# Editing an antibody Fv against a Streptomyces DUF732 domain-containing protein

The target was a DUF732 domain-containing protein from Streptomyces.

Target sequence: MHDDEDGAVDRGRAQCRTIQAFPGDTDRQVAEAERRFTSPGHPEGFGRAKAARIVDAVHTQLCPAF

Starting Fv, with each chain numbered sequentially: VH: QVQLQQPGAELVKPGASVKLSCKASGYTSTNLDIHWVKQRPGRGLEWIGRIWTPFGSAAYNEKFKSKATLTVDKPSSTAYMALSSLTSADSAVYYCARESGTPGVPIGYWGQGTTLTVSS VL: QAVVTQESALTTSPGETVTLTCRSSTGAVTTDNHANWVQEKPDHLFTGLIGGTSNRMPGVPARFSGSLIGDKAALTITGGQTEDEAIYFCALVSNVAIVFGGGTKLTVL

Backbone model:
Amino acid sequence: MHDDEDGAVDRGRAQCRTIQAFPGDTDRQVAEAERRFTSPGHPEGFGRAKAARIVDAVHTQLCPAF
Amino acid sequence: QVQLQQPGAELVKPGASVKLSCKASGYTSTNLDIHWVKQRPGRGLEWIGRIWTPFGSAAYNEKFKSKATLTVDKPSSTAYMALSSLTSADSAVYYCARESGTPGVPIGYWGQGTTLTVSS
Amino acid sequence: QAVVTQESALTTSPGETVTLTCRSSTGAVTTDNHANWVQEKPDHLFTGLIGGTSNRMPGVPARFSGSLIGDKAALTITGGQTEDEAIYFCALVSNVAIVFGGGTKLTVL
Repeated sequence: MHDDEDGAVDRGRAQCRTIQAFPGDTDRQVAEAERRFTSPGHPEGFGRAKAARIVDAVHTQLCPAF
Repeated sequence: QVQLQQPGAELVKPGASVKLSCKASGYTSTNLDIHWVKQRPGRGLEWIGRIWTPFGSAAYNEKFKSKATLTVDKPSSTAYMALSSLTSADSAVYYCARESGTPGVPIGYWGQGTTLTVSS
Repeated sequence: QAVVTQESALTTSPGETVTLTCRSSTGAVTTDNHANWVQEKPDHLFTGLIGGTSNRMPGVPARFSGSLIGDKAALTITGGQTEDEAIYFCALVSNVAIVFGGGTKLTVL
């Protein structure tokens, strides 16, 4: 079992909780995704545009009812 | 004040398609989750799906995946629901609703609904 | 998919406290169901009141409160008023779906 896979699932669930807590606040949702989704080569994240696509993917695939 | 404007009524024939609109207006509403809800007399409310306007990404209740298609026109802040292969079972009031900014409230603000009548 | 059940009708009087409930066929209602309460008044006028179990929408009177009572979500109207006569829907929100109850018709006499 990969730690990265378990961490990605946990980060997805956490992002869903952010979407649920701050509906309509796209800037805050994206900012949290930028903090939450990093890699060893990108400890600051991958930039705001990629974070927005991560929010879209999480929102659509994990918590589409929010 | 947030407003969702829907046409009041649509009359269509069985077998046709229709595209229902939901125009969002309000000072802060450029990035929206727009939900669609069906109401038939005696049948309560059914969630059809939602669309997230920044990417036009839609998700659907399984019951409606083959009936409804959600789209958005971002410049006009208008969401659309296309309903295909209409039958009398599609006669209903269709609402759009949006998230409210209040935590845990995905359907806080509602349009007035469009009454769809499918009649020969 | 869950079946969400509400009382079909309740009667109250002005000034009285009434509690509407919302039950899920799949188990206890918890905060993870993010219970929502929506009011329908004549001419298809829908107003969101409460969601996330207890979070009141802006402009909703303080007499409306949301909670969990036992295994159910609850909407309590403390000191009900004649204008509160309406149909009240609960909705339970999972990550993948919104499921509405059948609605409770509240009569205020």

All the structures and binding changes below were predicted computationally for each variant, not measured.

## CDR-H3 and CDR-L3 near target Q20

The first trial made heavy-chain G104F in CDR-H3. Relative to the starting design, the edit left the predicted association with the target about the same. G104 had formed a backbone-to-backbone hydrogen bond with target Q20. Phenylalanine kept that bond and laid its ring against target Q20 and F66, while heavy-chain D33 and E99 gained hydrogen bonds to target H59 and the G24 backbone, respectively. There was evidently room for a ring, but the extra contacts brought no clear benefit, so the starting design remained the incumbent.

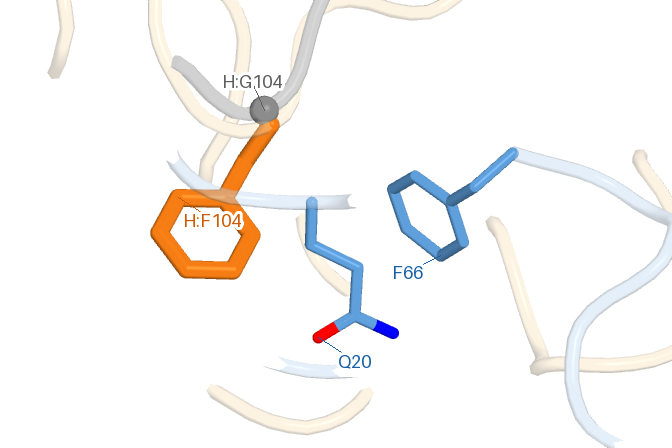
Heavy-chain G104F beside target Q20 and F66, with the old side chain in gray, the new one in orange and target residues in blue. The close-ups each come from a single predicted structure, whose polar contacts are dashed; some don't hold up in repeat predictions, and the text doesn't count them.

Next came light-chain N95A in CDR-L3, and predicted affinity increased over the incumbent. Asparagine had hydrogen-bonded to target Q20, rested against C63 and made a backbone hydrogen bond with A65. Alanine gave up the Q20 bond, kept the other two contacts and added target F66. Heavy-chain H35 and S57 also settled against target A65 and T60, respectively, although heavy-chain P106 lost F66. A small nonpolar group probably suited the surface around target C63 and F66 better than an amide, which is costly to strip of water. N95A was carried forward.

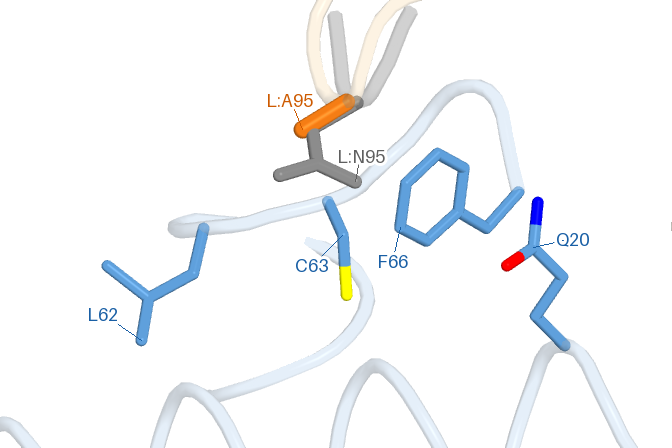
Light-chain N95A with target Q20, L62, C63 and F66.

## The heavy-chain loops, from target P23 to P64

The following trial combined heavy-chain R50Y and T102L with light-chain I98L. In this variant, predicted recognition of the target was far poorer, and no reliable bound arrangement emerged. R50, in CDR-H2, had hydrogen-bonded to target H59 and T60 and lain against H59 and P64. Heavy-chain T102 had only grazed target P23, as light-chain I98 had target A65. Swapping a flexible arginine for a rigid ring disturbed the best-connected of the three positions, but the blame could not be assigned to one edit. All three were dropped.

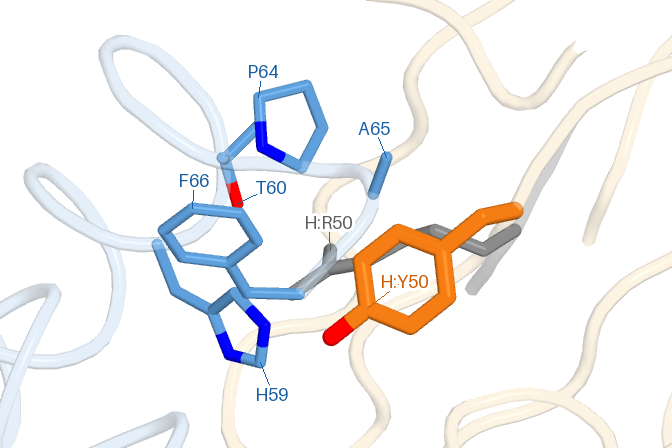
Heavy-chain R50Y, laid onto the earlier design's pose, with target H59, T60, P64, A65 and F66.

Incorporating heavy-chain E99Q alone was predicted to reduce affinity sharply. This CDR-H3 glutamate had rested against target P23, whereas the glutamine variant could not be placed on the target with confidence. The edit removed a charge while barely changing shape, and one contact with a proline did not explain so large an effect. The incumbent kept E99.

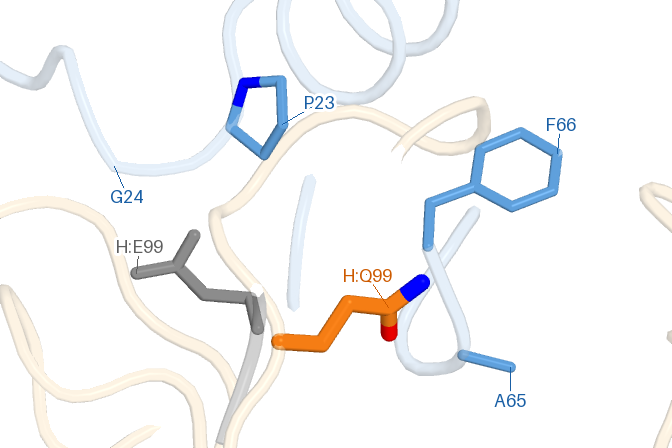
Heavy-chain E99Q, laid onto the earlier design's pose, with target P23, G24, A65 and F66.

Heavy-chain D33P, E99Q and G104F were then tried together. What this combination did to predicted binding was strengthen it. P33, in CDR-H1, only brushed target H59 and F66, as the aspartate had. Q99 sat more loosely on target P23 than the glutamate, and F104 turned glycine's marginal contact with target Q20 into real packing. Heavy-chain N31 gained a hydrogen bond to target T26 and contact with G24, and heavy-chain L32 met P23. Meanwhile, heavy-chain R50 lost hydrogen bonds to target H59 and T60, though it held the backbone of H59 and P64.

All three edits entered the incumbent, even though E99Q alone had been damaging and G104F neutral in the starting design. Perhaps proline reshaped CDR-H1, or the two acidic residues were best removed together. D33P was never tested alone, so the credit belonged to the set.

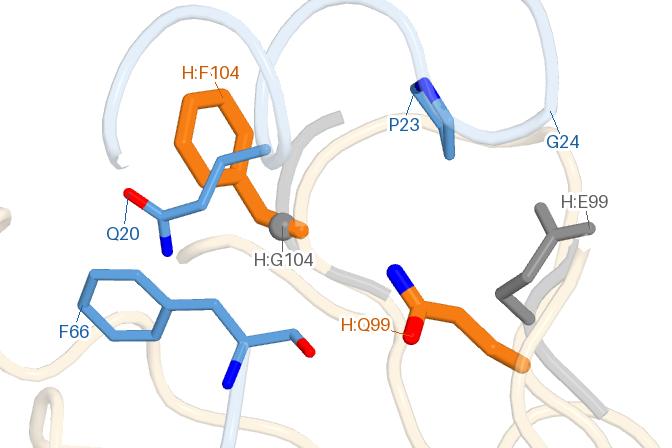
Heavy-chain E99Q and G104F with target Q20, P23, G24 and F66.

Relative to this incumbent, heavy-chain P103N did not appreciably alter the predicted association. Proline had sat against target A21 from CDR-H3, while asparagine merely skimmed P23. Heavy-chain F104 gained target F66, and heavy-chain N31 lost G24. These shifts may have offset each other, and neither the proline ring nor its A21 contact looked essential. P103 stayed.

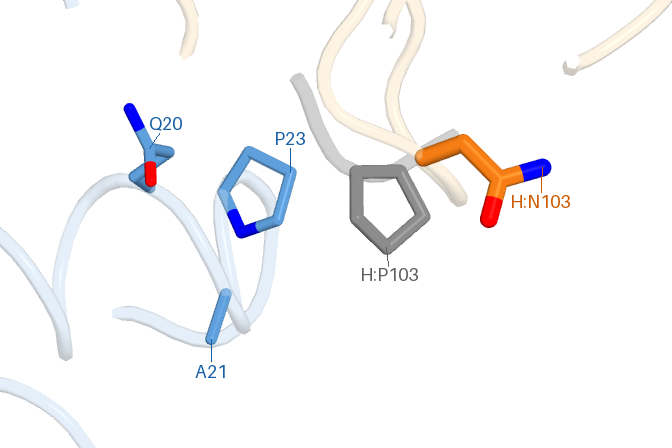
Heavy-chain P103N with target Q20, A21 and P23.

Another variant carried heavy-chain T102G, F104L and P106L, all in CDR-H3, and its predicted affinity fell far below the incumbent's. G102 lost threonine's faint contact with target P23. L104 still lay against target Q20, and L106 grazed A65 just as proline had. Heavy-chain P103 came off target A21, while light-chain V96 gained P64. With so few contacts changed, loop shape was a plausible cause, since adding a glycine and removing a proline both loosen a backbone. The edits were not tested separately, and none was kept.

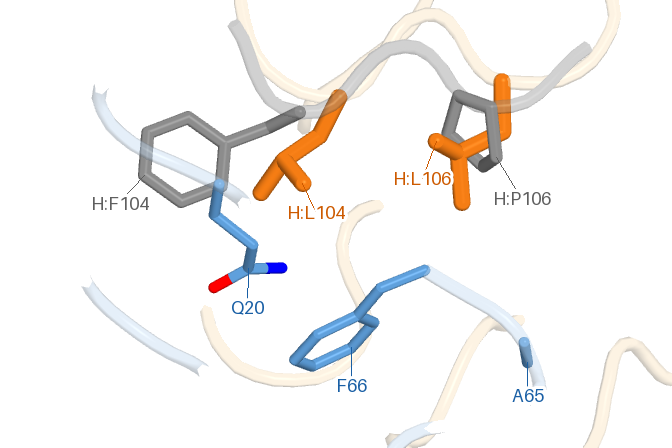
Heavy-chain F104L and P106L with target Q20, A65 and F66.

In the heavy-chain R50Q variant, predicted recognition was essentially intact. Arginine had packed against target H59 and P64 and hydrogen-bonded to the backbone of both. Glutamine lost the packing but bonded to target H59 and to the backbone of P64 and F66. Around it, heavy-chain F55 gained target T26 and V30, while heavy-chain W52 lost D56. A flexible hydrogen-bond donor apparently sufficed here, even without a positive charge. With no gain, the incumbent retained R50.

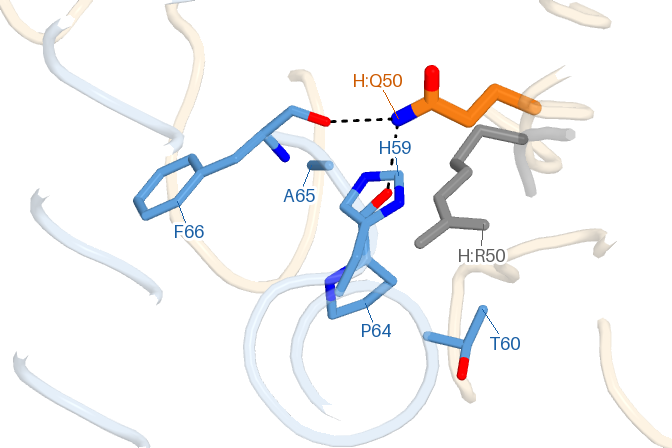
Heavy-chain R50Q with target H59, T60, P64, A65 and F66.

Incorporating heavy-chain Q99W was predicted to reduce affinity. Glutamine had made only glancing contact with target P23 and F66, whereas tryptophan pressed against both and against Q20. Light-chain V96 gained target P64, and heavy-chain N31 lost G24. The bulky indole may have nudged the neighbouring loops out of their preferred fit, so that touching more of the target did not pay. Q99 was kept.

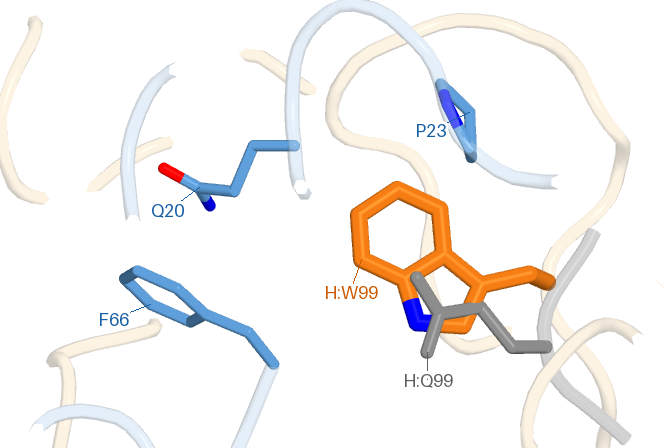
Heavy-chain Q99W with target Q20, P23 and F66.

## CDR-L3 against target A65 and F66

Light-chain I98L was then tried by itself, and its effect on predicted binding was to weaken it. Isoleucine had hardly reached target A65, while leucine packed against it, and light-chain V96 again picked up target P64. These added contacts did not account for the decline. Isoleucine branches closer to the backbone and may have supported the end of CDR-L3 better. The edit was dropped.

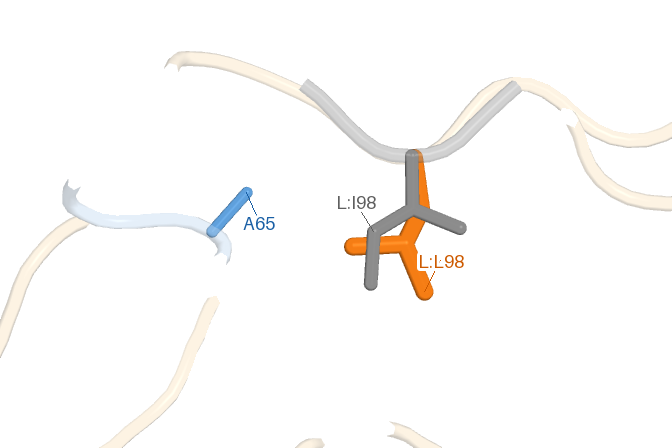
Light-chain I98L with target A65.

Relative to the incumbent, light-chain S94F also weakened the predicted association. Serine had been at the fringe of target A65 and F66, and the much larger phenylalanine got no better purchase. Heavy-chain A59 and F104 gained target T60 and P23, respectively, but heavy-chain N31 lost G24 and its hydrogen bond to T26, and heavy-chain R50 lost its bond to the H59 backbone. The ring probably shifted the Fv without supplying a useful contact of its own. S94 stayed.

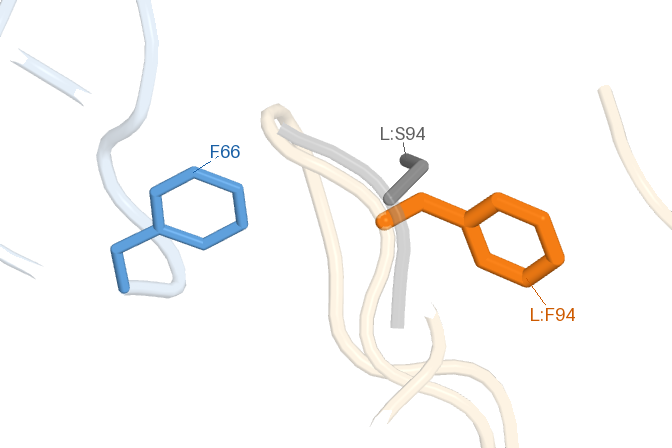
Light-chain S94F with target F66.

## CDR-H1 and CDR-H2

With heavy-chain L32Y in CDR-H1, predicted affinity increased over the incumbent. Tyrosine covered the same target residues as leucine, P23 and G24. Elsewhere, heavy-chain H35, S57 and Q99 came to rest against target A65, T60 and P23, respectively. Aromatic rings stack well on proline and on the exposed backbone of glycine, so a flat side chain likely matched this target loop better than a branched one. L32Y joined the incumbent.

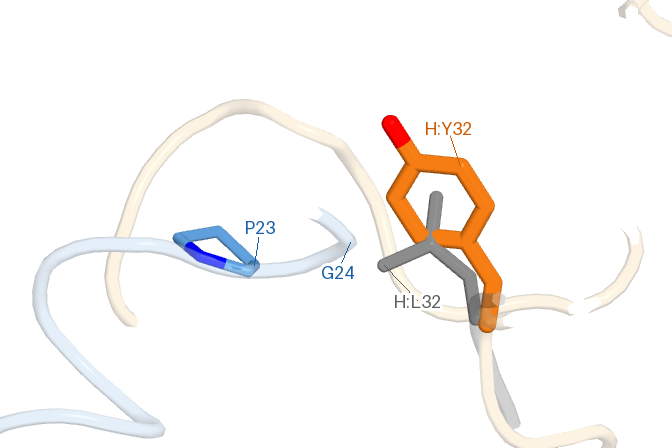
Heavy-chain L32Y with target P23 and G24.

In the heavy-chain A58L variant, predicted recognition was far poorer. Alanine and leucine alike made only marginal contact with target T60, so the differences lay around this CDR-H2 position. Heavy-chain H35, W52 and F55 lost target A65, D56 and R53, respectively. New hydrogen bonds from heavy-chain R50, to target H59 and the F66 backbone, did not compensate. Leucine may have disturbed the loop that presented W52 and F55 to the target helix, and it was not kept.

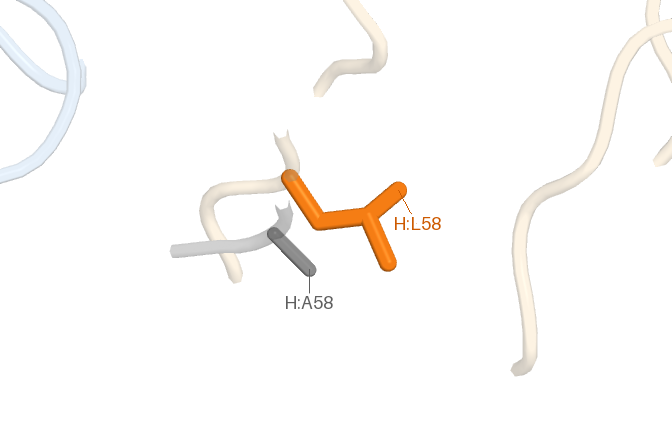
Close-up of heavy-chain A58L, with no target residue near enough to be drawn.

Incorporating heavy-chain R50H was predicted to reduce affinity greatly. Histidine kept arginine's packing and backbone hydrogen bond at target P64 but lost both interactions with H59. Heavy-chain F55 and S57 also came off target R53 and T60, and light-chain H34 lost F66. Since neutral glutamine had been tolerated in the previous incumbent, charge was an unlikely explanation. More probably, the short, stiff ring could not span target H59 and P64 as arginine and glutamine had. R50 remained.

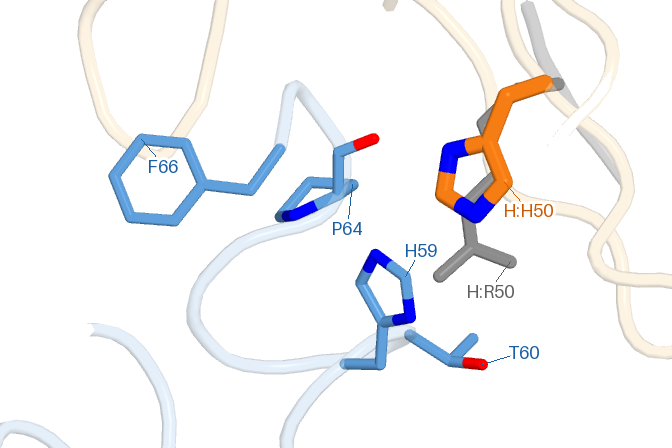
Heavy-chain R50H with target H59, T60, P64 and F66.

What heavy-chain A58S did to predicted binding was weaken it, though less than A58L had. Serine, like alanine, scarcely touched target T60. Heavy-chain H35, F55 and S57 lost target A65, R53 and T60, respectively, while light-chain V96 gained P64. Both a larger and a more polar residue had now fared worse, suggesting that alanine's small nonpolar side chain helped set the shape of CDR-H2. A58 was retained.

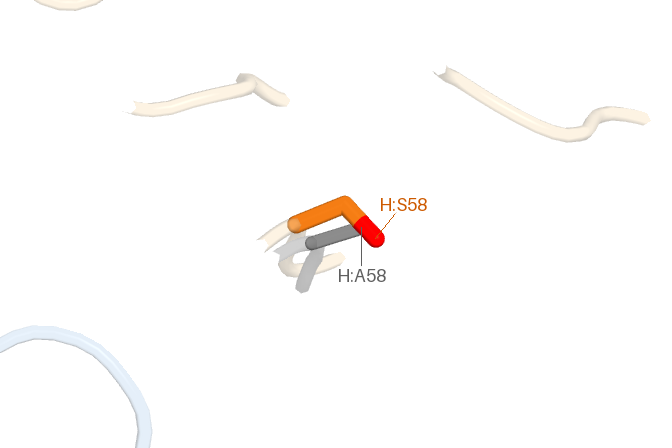
Close-up of heavy-chain A58S, with no target residue near enough to be drawn.

## The interface as a whole

The best design carried heavy-chain L32Y, D33P, E99Q and G104F with light-chain N95A. It was predicted to bind far better than the starting Fv, although its modelled interface was only moderately confident.

Final sequences: VH: QVQLQQPGAELVKPGASVKLSCKASGYTSTNYPIHWVKQRPGRGLEWIGRIWTPFGSAAYNEKFKSKATLTVDKPSSTAYMALSSLTSADSAVYYCARQSGTPFVPIGYWGQGTTLTVSS VL: QAVVTQESALTTSPGETVTLTCRSSTGAVTTDNHANWVQEKPDHLFTGLIGGTSNRMPGVPARFSGSLIGDKAALTITGGQTEDEAIYFCALVSAVAIVFGGGTKLTVL

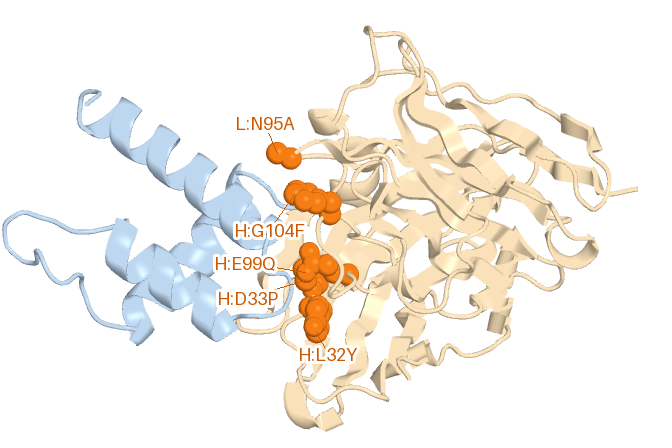
The whole final complex, with the target in pale blue, the binder in pale orange and the side chains that differ from the start as orange spheres.

On the target stretch from Q20 to T26, the predictions favored a flat aromatic at heavy-chain 32 over P23 and G24, with heavy-chain N31 hydrogen-bonding to T26. Heavy-chain F104 against target Q20 was favored as part of a set with P33 and Q99. Near target C63, A65 and F66, they favored a small nonpolar residue at light-chain 95 that kept the backbone hydrogen bond to A65, alongside light-chain H34 and V93.

At target H59 and P64, they favored a flexible donor at heavy-chain 50, either arginine or glutamine, over histidine. Heavy-chain W52, F55 and S57 held the target helix from A52 to T60, though they were never varied, and alanine was the preferred neighbour at heavy-chain 58.

The predictions argued against extra bulk at heavy-chain 58 and 99 or light-chain 94, leucine at light-chain 98, E99Q without its companion edits, and the combined changes that probably loosened CDR-H3. Added contacts often failed to help, and the favored side chains were those that seemed to fit the local surface while leaving the neighbouring loops well seated.